Nanobody variants against an acetyl-CoA carboxylase biotin carboxyl carrier protein

The surface covered by this nanobody consisted of beta strands and neighbouring loops on the biotin carboxyl carrier protein subunit of acetyl-CoA carboxylase from Peptoniphilaceae. It offered nonpolar proline, leucine, isoleucine and methionine side chains, backbone groups available for hydrogen bonding, and two arginines. Every structure and binding outcome described here came from computation, not experiment.

Target sequence: MILRAPLPGKILRLCFKSGEEVKKGDVLCILESMKMEISISAPIGGVLQWKVDEGAVVMRGEIITAVNPR

Starting nanobody: EVQLVESGGGLVQPGRSLTLSCAASGFTVSDYLFGWYRQAPGKQRELVAAILQSSTEMADSVKGRFTISRDNAKNSIYLQMNSLRPEDTALYYCARIGSLYPQDDDVWGQGTQVTVSS

Predicted structure:
């Protein structure tokens, strides 16, 4: 499952490393956009693979991570 | 047809409360980023509250007074506005402004007027 940036902004924090298993509801990263810090959570459980680095500036719709169910 | 319809605005005295509603049709509100925006005459439209999944954020100017929420069963987004002030007077819009999945067009409501005056 591919997750995309819902707004343009800056990735302030990656809460997991690529290869780690996450559960539905885990906060995966914090996106700063429009002076707000928006938490993005896992919609399903699975193995996380980042497509962006911490500190990256992302465009709306840019791929940020994949969560692949086992 | 994809639509957002705001309601609940009105004329209220300072210090009172209002609840704005945003009814969505043609799509399911879950998994989208929604925002409440406001625009006063002669000012730029500003985002006052946002909700994505279970996370909410309020603009500093309304933090502690406004709360955004989502009711998936009613396919609706709400803005609870407490301790209203004259400077909160504006046209308030609900908007679908993002998605964690393939992006869809933004959806804007037509707005509901909130006027805070003695």
């Amino acid at each position: 499952m591919i997750l995309r940036a819902p707004l343009p902004g800056k990735i302030l924090r990656l809460c997991f490393k690529s290869g780690e298993e996450v559960k539905k509801g885990d906060v995966l990263c914090i996106l700063e956009s429009m002076k707000m810090e928006i938490s993005i959570s896992a919609p399903i459980g699975g193995v996380l693979q980042w497509k962006v680095d911490e500190g990256a500036v992302v465009m709306r719709g840019e791929i940020i991570t994949a969560v692949n169910p086992r | 047809e994809v639509q957002l319809v705001e309601s609940g605005g009105g004329l209220v005295q300072p210090g009172r409360s209002l609840t704005l509603s945003c009814a969505a049709s043609g799509f399911t509100v879950s998994d989208y980023l929604f925002g409440w925006y406001r625009q006063a005459p002669g000012k730029q439209r500003e985002l006052v509250a946002a909700i994505l999944q279970s996370s909410t954020e309020m603009a500093d100017s309304v933090k502690g007074r406004f709360t955004i929420s989502r009711d998936n069963a009613k396919n609706s987004i709400y803005l609870q506005m407490n301790s209203l002030r004259p400077e909160d007077t504006a046209l308030y819009y609900c908007a679908r402004i993002g998605s964690l999945y393939p992006q869809d067009d933004d959806v804007w409501g037509q707005g509901t007027q909130v006027t805070v005056s003695s």

Residues are numbered sequentially along each chain, without an antibody numbering scheme. At the start, binder Leu33, Leu52, Ile97 and Leu100 covered a hydrophobic patch formed by target Pro6, Leu7, Ile38 and Ile40. These residues came from the three binding loops, CDR1 to CDR3, while Leu47 in the binder's framework lay against target Met34 and Met36.

1. The first round tested G98N in CDR3, where the glycine only grazed target Pro6 and Arg60. The result was a large predicted loss. The variant could not be placed reliably on the target, so its contacts were unknown. Glycine may have allowed a close approach or a backbone shape that asparagine could not match.

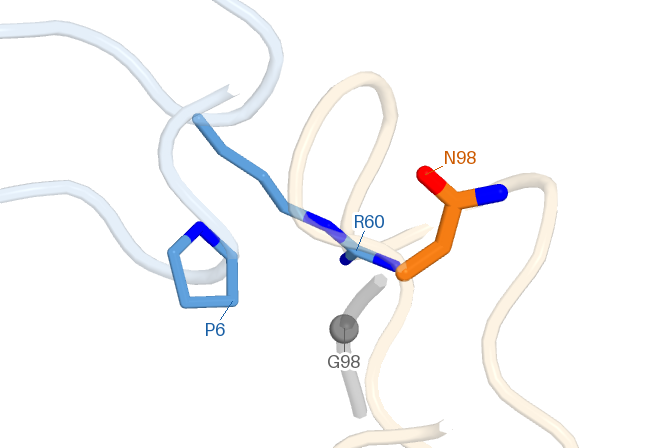
G98N is laid onto the earlier design's pose near target Pro6 and Arg60, with the old residue gray, the new one orange and target residues blue. The close-ups each come from a single predicted structure, whose polar contacts are dashed; a bond that most other predictions lack is treated as absent in the text.

2. L100G removed a CDR3 side chain that rested on target Pro6 and Ile40, at a position whose backbone hydrogen-bonded to that of target Arg4. This was predicted to diminish binding greatly. No dependable model of the complex emerged. Glycine probably left the nonpolar patch uncovered and made the loop more flexible.

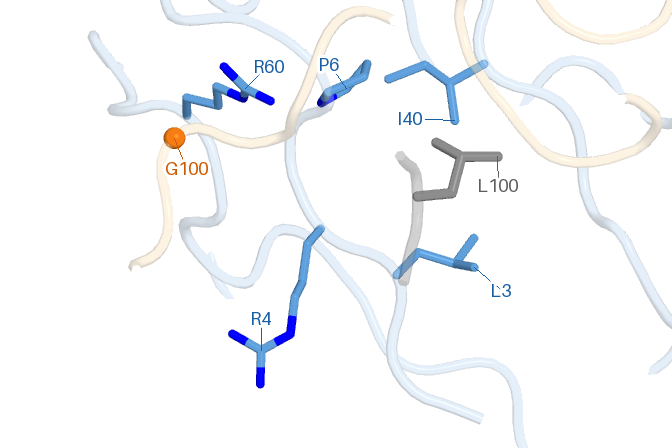
L100G is overlaid on the earlier pose beside target Arg4, Pro6 and Ile40.

3. L33I/E57R changed the CDR1 leucine that contacted target Pro6, Leu7 and Ile38, and the CDR2 glutamate lying against target Met36 and Glu37. The variant was expected to be a weaker binder than the start. Its placement was uncertain, and either the altered branching of isoleucine or the length and charge of arginine could have been responsible.

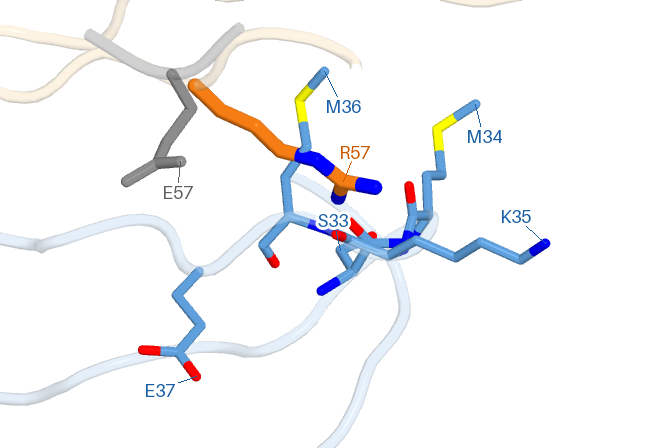
E57R is superimposed on the earlier pose near target Lys35, Met36 and Glu37.

4. S55G replaced a CDR2 serine that made only light contact with target Ser39. The predicted effect was strongly negative, and the binding orientation was left unresolved. So faint a contact did not explain the loss, although glycine may have loosened the CDR2 turn.

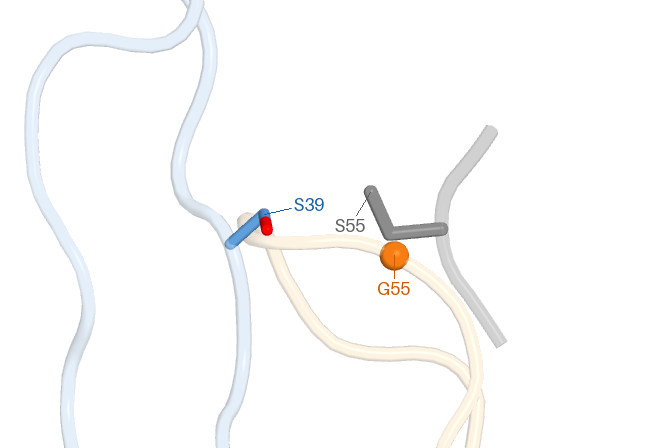
S55G is laid onto the earlier pose next to target Ser39.

5. E57S/D106E altered binder Glu57, which lay on target Met36 and Glu37, and CDR3 Asp106, which formed a salt bridge with target Arg60. The pair gave a predicted gain and became the best design so far. Ser57 kept the Met36 contact and hydrogen-bonded to the Glu37 backbone. Glu106 scarcely reached Arg60, but binder Gln103 now leaned on that arginine and binder Asp104 made a backbone hydrogen bond to it. Removing a negative charge beside target Glu37 may have helped, though neither replacement was tested alone.

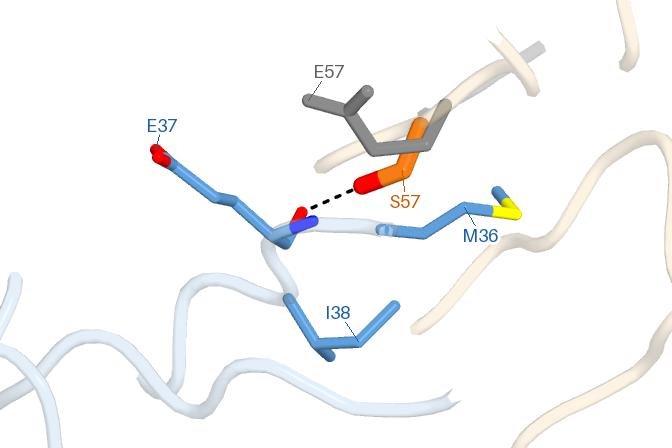
E57S is shown with target Met36, Glu37 and Ile38.

6. In L52W/I97D, the original CDR2 leucine touched target Ile38, while the CDR3 isoleucine touched target Leu7 and made a backbone hydrogen bond to target Arg60. A large predicted loss followed, with no trustworthy arrangement of the two proteins. Tryptophan may have been too bulky, or aspartate too costly to strip of water beside a nonpolar residue.

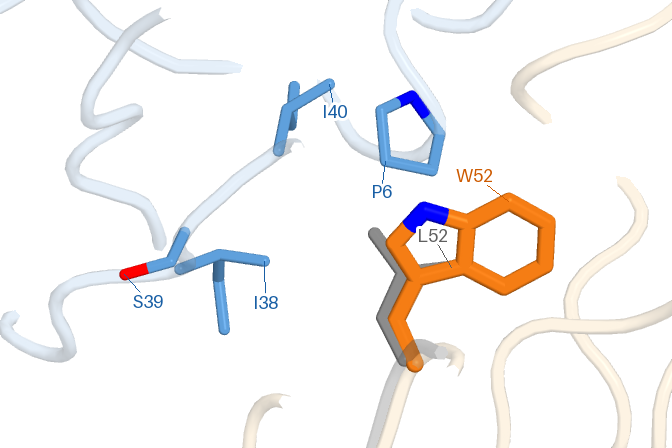
L52W is overlaid on the earlier pose among target Pro6, Ile38, Ser39 and Ile40.

7. P102S exchanged a CDR3 proline that just brushed target Arg4. It was predicted to boost binding greatly and was carried forward with E57S/D106E. Ser102 itself made hardly any contact, but binder Tyr101 gained one with target Pro43, and binder Gln103 gave up its hydrogen bond and packing with target Arg60 to lie against Arg4. Proline restricts the backbone, so its removal plausibly let the neighbouring residues settle more favorably.

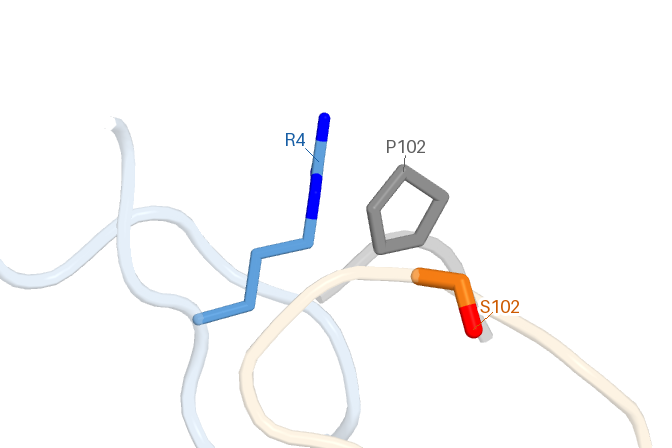
P102S is shown beside target Arg4.

8. Y101V removed the CDR3 aromatic ring that rested on target Leu3 and Pro43. Relative to the best design so far, the predicted effect was negative. Valine only skimmed target Met1, Ile2 and Leu3, probably because it was too short to span the same surface. Other contacts shifted too: binder Gln103 gained a hydrogen bond to target Arg4, for example, while binder Tyr37 and Ile97 lost their packing against target Met34 and Leu7, respectively.

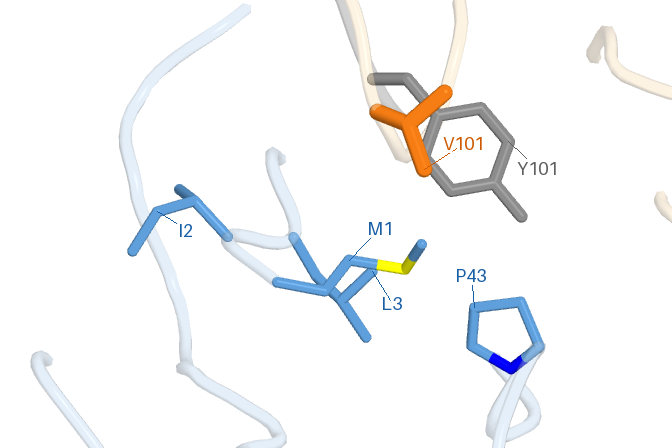
Y101V appears with target Met1, Ile2, Leu3 and Pro43.

9. S99W put tryptophan in place of a CDR3 serine in marginal contact with target Arg4, Ala5 and Pro6. This variant was expected to be a much weaker binder. Despite its size, Trp99 only grazed Arg4 and Pro6. Binder Gln103 lost its contact with Arg4 and binder Tyr101 reached target Met1, suggesting that the ring displaced the loop without finding a useful surface.

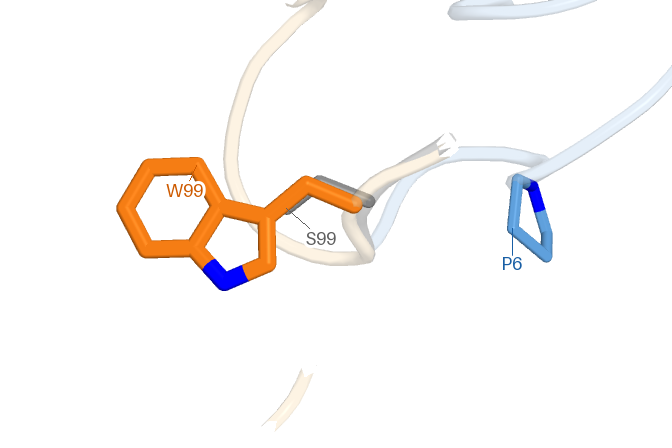
S99W is shown next to target Pro6.

10. F34M/S99T combined a replacement of CDR1 Phe34, which had no persistent target contact, with another at binder Ser99, on the fringe of target Arg4, Ala5 and Pro6. The predicted effect was positive, and both joined the best design so far. The contacts were unchanged and did not explain the gain. Methionine may have adjusted the nanobody's internal packing, or threonine may have steadied CDR3.

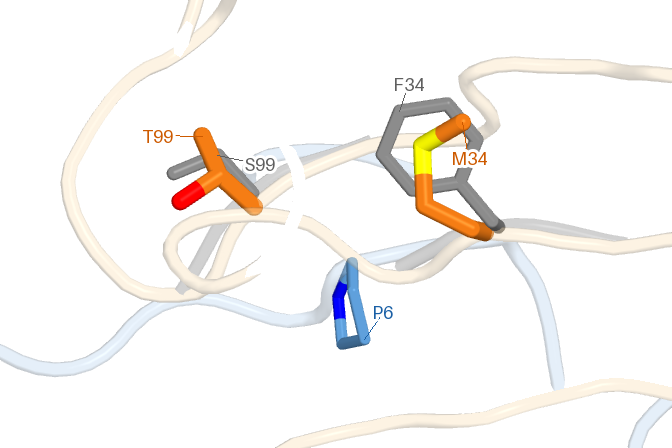
F34M/S99T is shown with target Pro6.

11. L100Y/Q103E changed binder Leu100, seated on target Pro6 and Ile40, and binder Gln103, which lay against target Arg4 and Gly61. Together they were predicted to diminish binding sharply. Tyr100 kept the backbone bond to Arg4 and the Ile40 contact, reached target Leu3 and Pro43, and hydrogen-bonded to the backbone of target Ser41. Glu103 formed a salt bridge with Arg4. However, position 100 left Pro6, binder Leu52 left target Ile38, and binder Gln53 lost its hold on Ser41. The new interactions apparently could not make up for those disrupted.

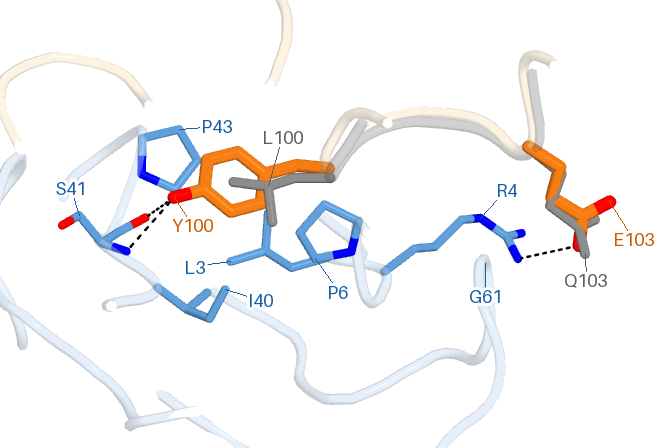
L100Y/Q103E is shown with target residues including Arg4, Pro6, Ile40 and Ser41.

12. L33D replaced the CDR1 leucine that now covered target Pro6 and Leu7. The predicted loss was large, and no reliable bound position was found. Neither target side chain could pair with a carboxylate, so the likely cost was burying a charge while giving up hydrophobic contact.

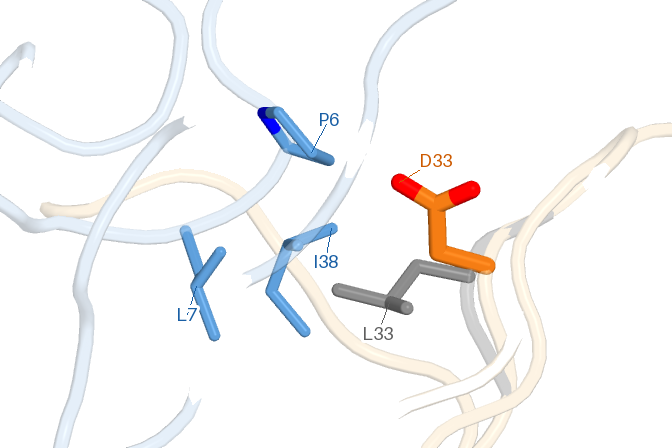
L33D is laid onto the earlier pose near target Pro6, Leu7 and Ile38.

13. Q103D/D105E altered two CDR3 residues: Gln103, which contacted target Arg4 and Gly61, and Asp105, which brushed target Arg60. Predicted binding was essentially unchanged, and the pair was not kept. Asp103 retained only the Gly61 contact, Glu105 had no lasting partner, and binder Glu106 formed a salt bridge with Arg60. The gains and losses may have cancelled.

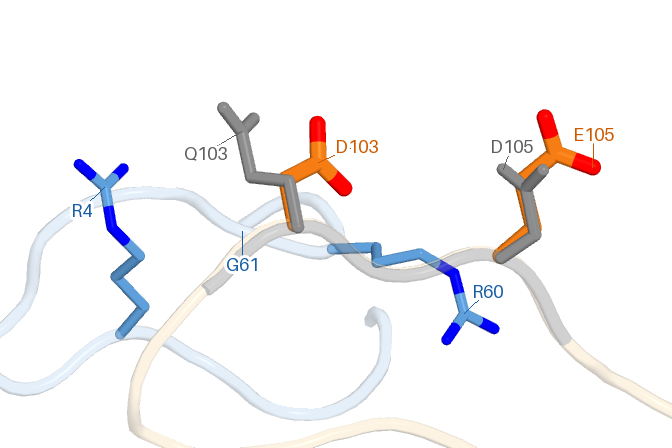
Q103D/D105E appears with target Arg4, Arg60 and Gly61.

14. The next round tested Q103D alone, again replacing the glutamine that lay against target Arg4 and Gly61. The predicted effect was neutral, so glutamine stayed. Asp103 exchanged those contacts for a salt bridge with target Arg60. This seemed an even trade, perhaps because exposed charges are already well stabilized by water.

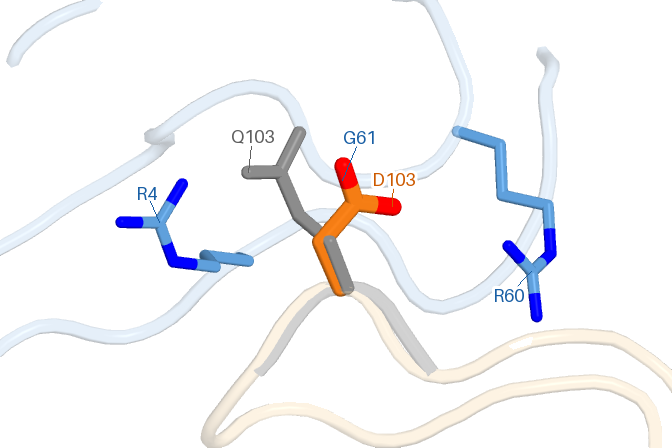
Q103D is shown with target Arg4, Arg60 and Gly61.

15. I97V/L100F shortened binder Ile97, which touched target Leu7, and enlarged binder Leu100, which touched target Pro6 and Ile40. A much weaker binder was expected. Val97 preserved the isoleucine's contacts. Phe100 kept the backbone bond to target Arg4 but moved from Pro6 and Ile40 to target Leu3, which binder Tyr101 lost, and binder Leu52 again left target Ile38. The resemblance to round 11 suggested that an aromatic ring fitted position 100 poorly, although neither round isolated it.

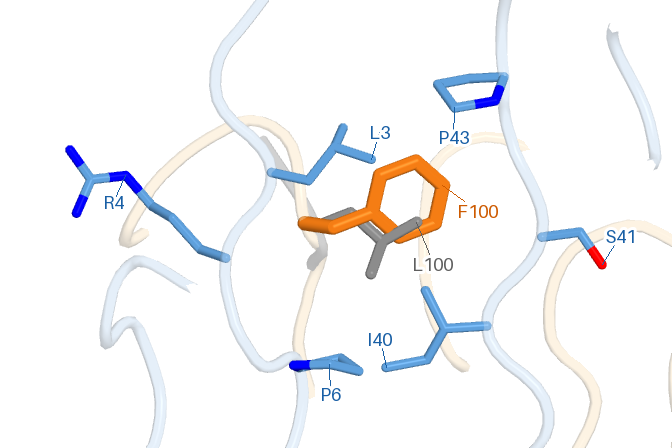
L100F is shown among target residues including Leu3, Arg4, Pro6 and Ile40.

16. M58F replaced a CDR2 methionine in slight contact with target Met36. It made no appreciable difference to predicted binding and was not retained. Phe58 was equally peripheral, which probably explained the tolerance. Binder Leu52 lost its contact with target Ile38 here too, so that change alone was unlikely to account for the losses in rounds 11 and 15.

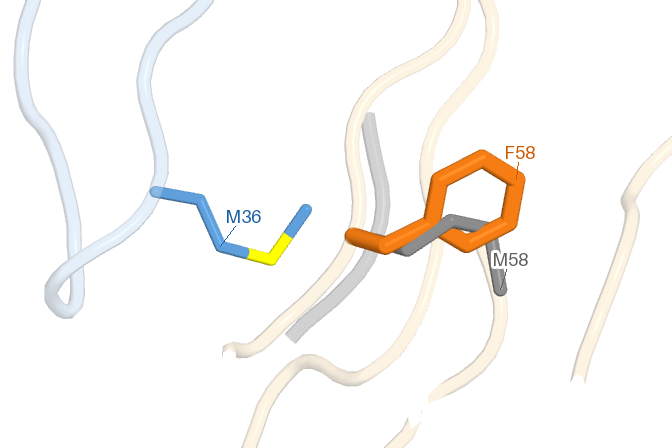
M58F is shown beside target Met36.

The best design overall came from round 10 and carried F34M/E57S/S99T/P102S/D106E. It was expected to be a much stronger binder than the start, and its interface was modelled with confidence.

Final nanobody: EVQLVESGGGLVQPGRSLTLSCAASGFTVSDYLMGWYRQAPGKQRELVAAILQSSTSMADSVKGRFTISRDNAKNSIYLQMNSLRPEDTALYYCARIGTLYSQDDEVWGQGTQVTVSS

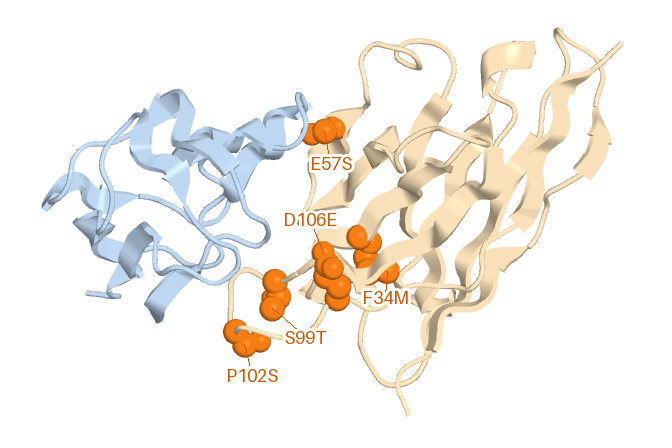
The final complex shows the target in pale blue and the binder in pale orange, with side chains that differ from the start as orange spheres.

The predictions favored a binder that met this target's nonpolar surface with medium-sized aliphatic side chains: Leu33 on target Pro6 and Leu7, Leu52 on Ile38, Ile97 on Leu7, and Leu100 on Pro6 and Ile40. The binder's aromatic Tyr101 extended this coverage to target Leu3 and Pro43, while framework Tyr37 and Leu47 covered the region of target Met34 and Met36. Hydrogen bonds involving backbone groups linked binder Gln53, Ser57 and Leu100 to target Ser41, Glu37 and Arg4, respectively, and binder Ile97 and Asp104 to target Arg60.

Within the binder's loops, the predictions favored Ser55, Gly98, a small residue at 99 and serine over proline at 102, although all made little direct contact. They argued against a negative charge at 33, tryptophan at 99 and shrinking 100 or 101. On the weaker evidence of paired replacements, they also disfavored aromatic rings at 100 and the combination of bulk at 52 with charge at 97. Variants that added salt bridges to the target's arginines brought no predicted gain, so preserving hydrophobic fit and loop shape appeared to matter more.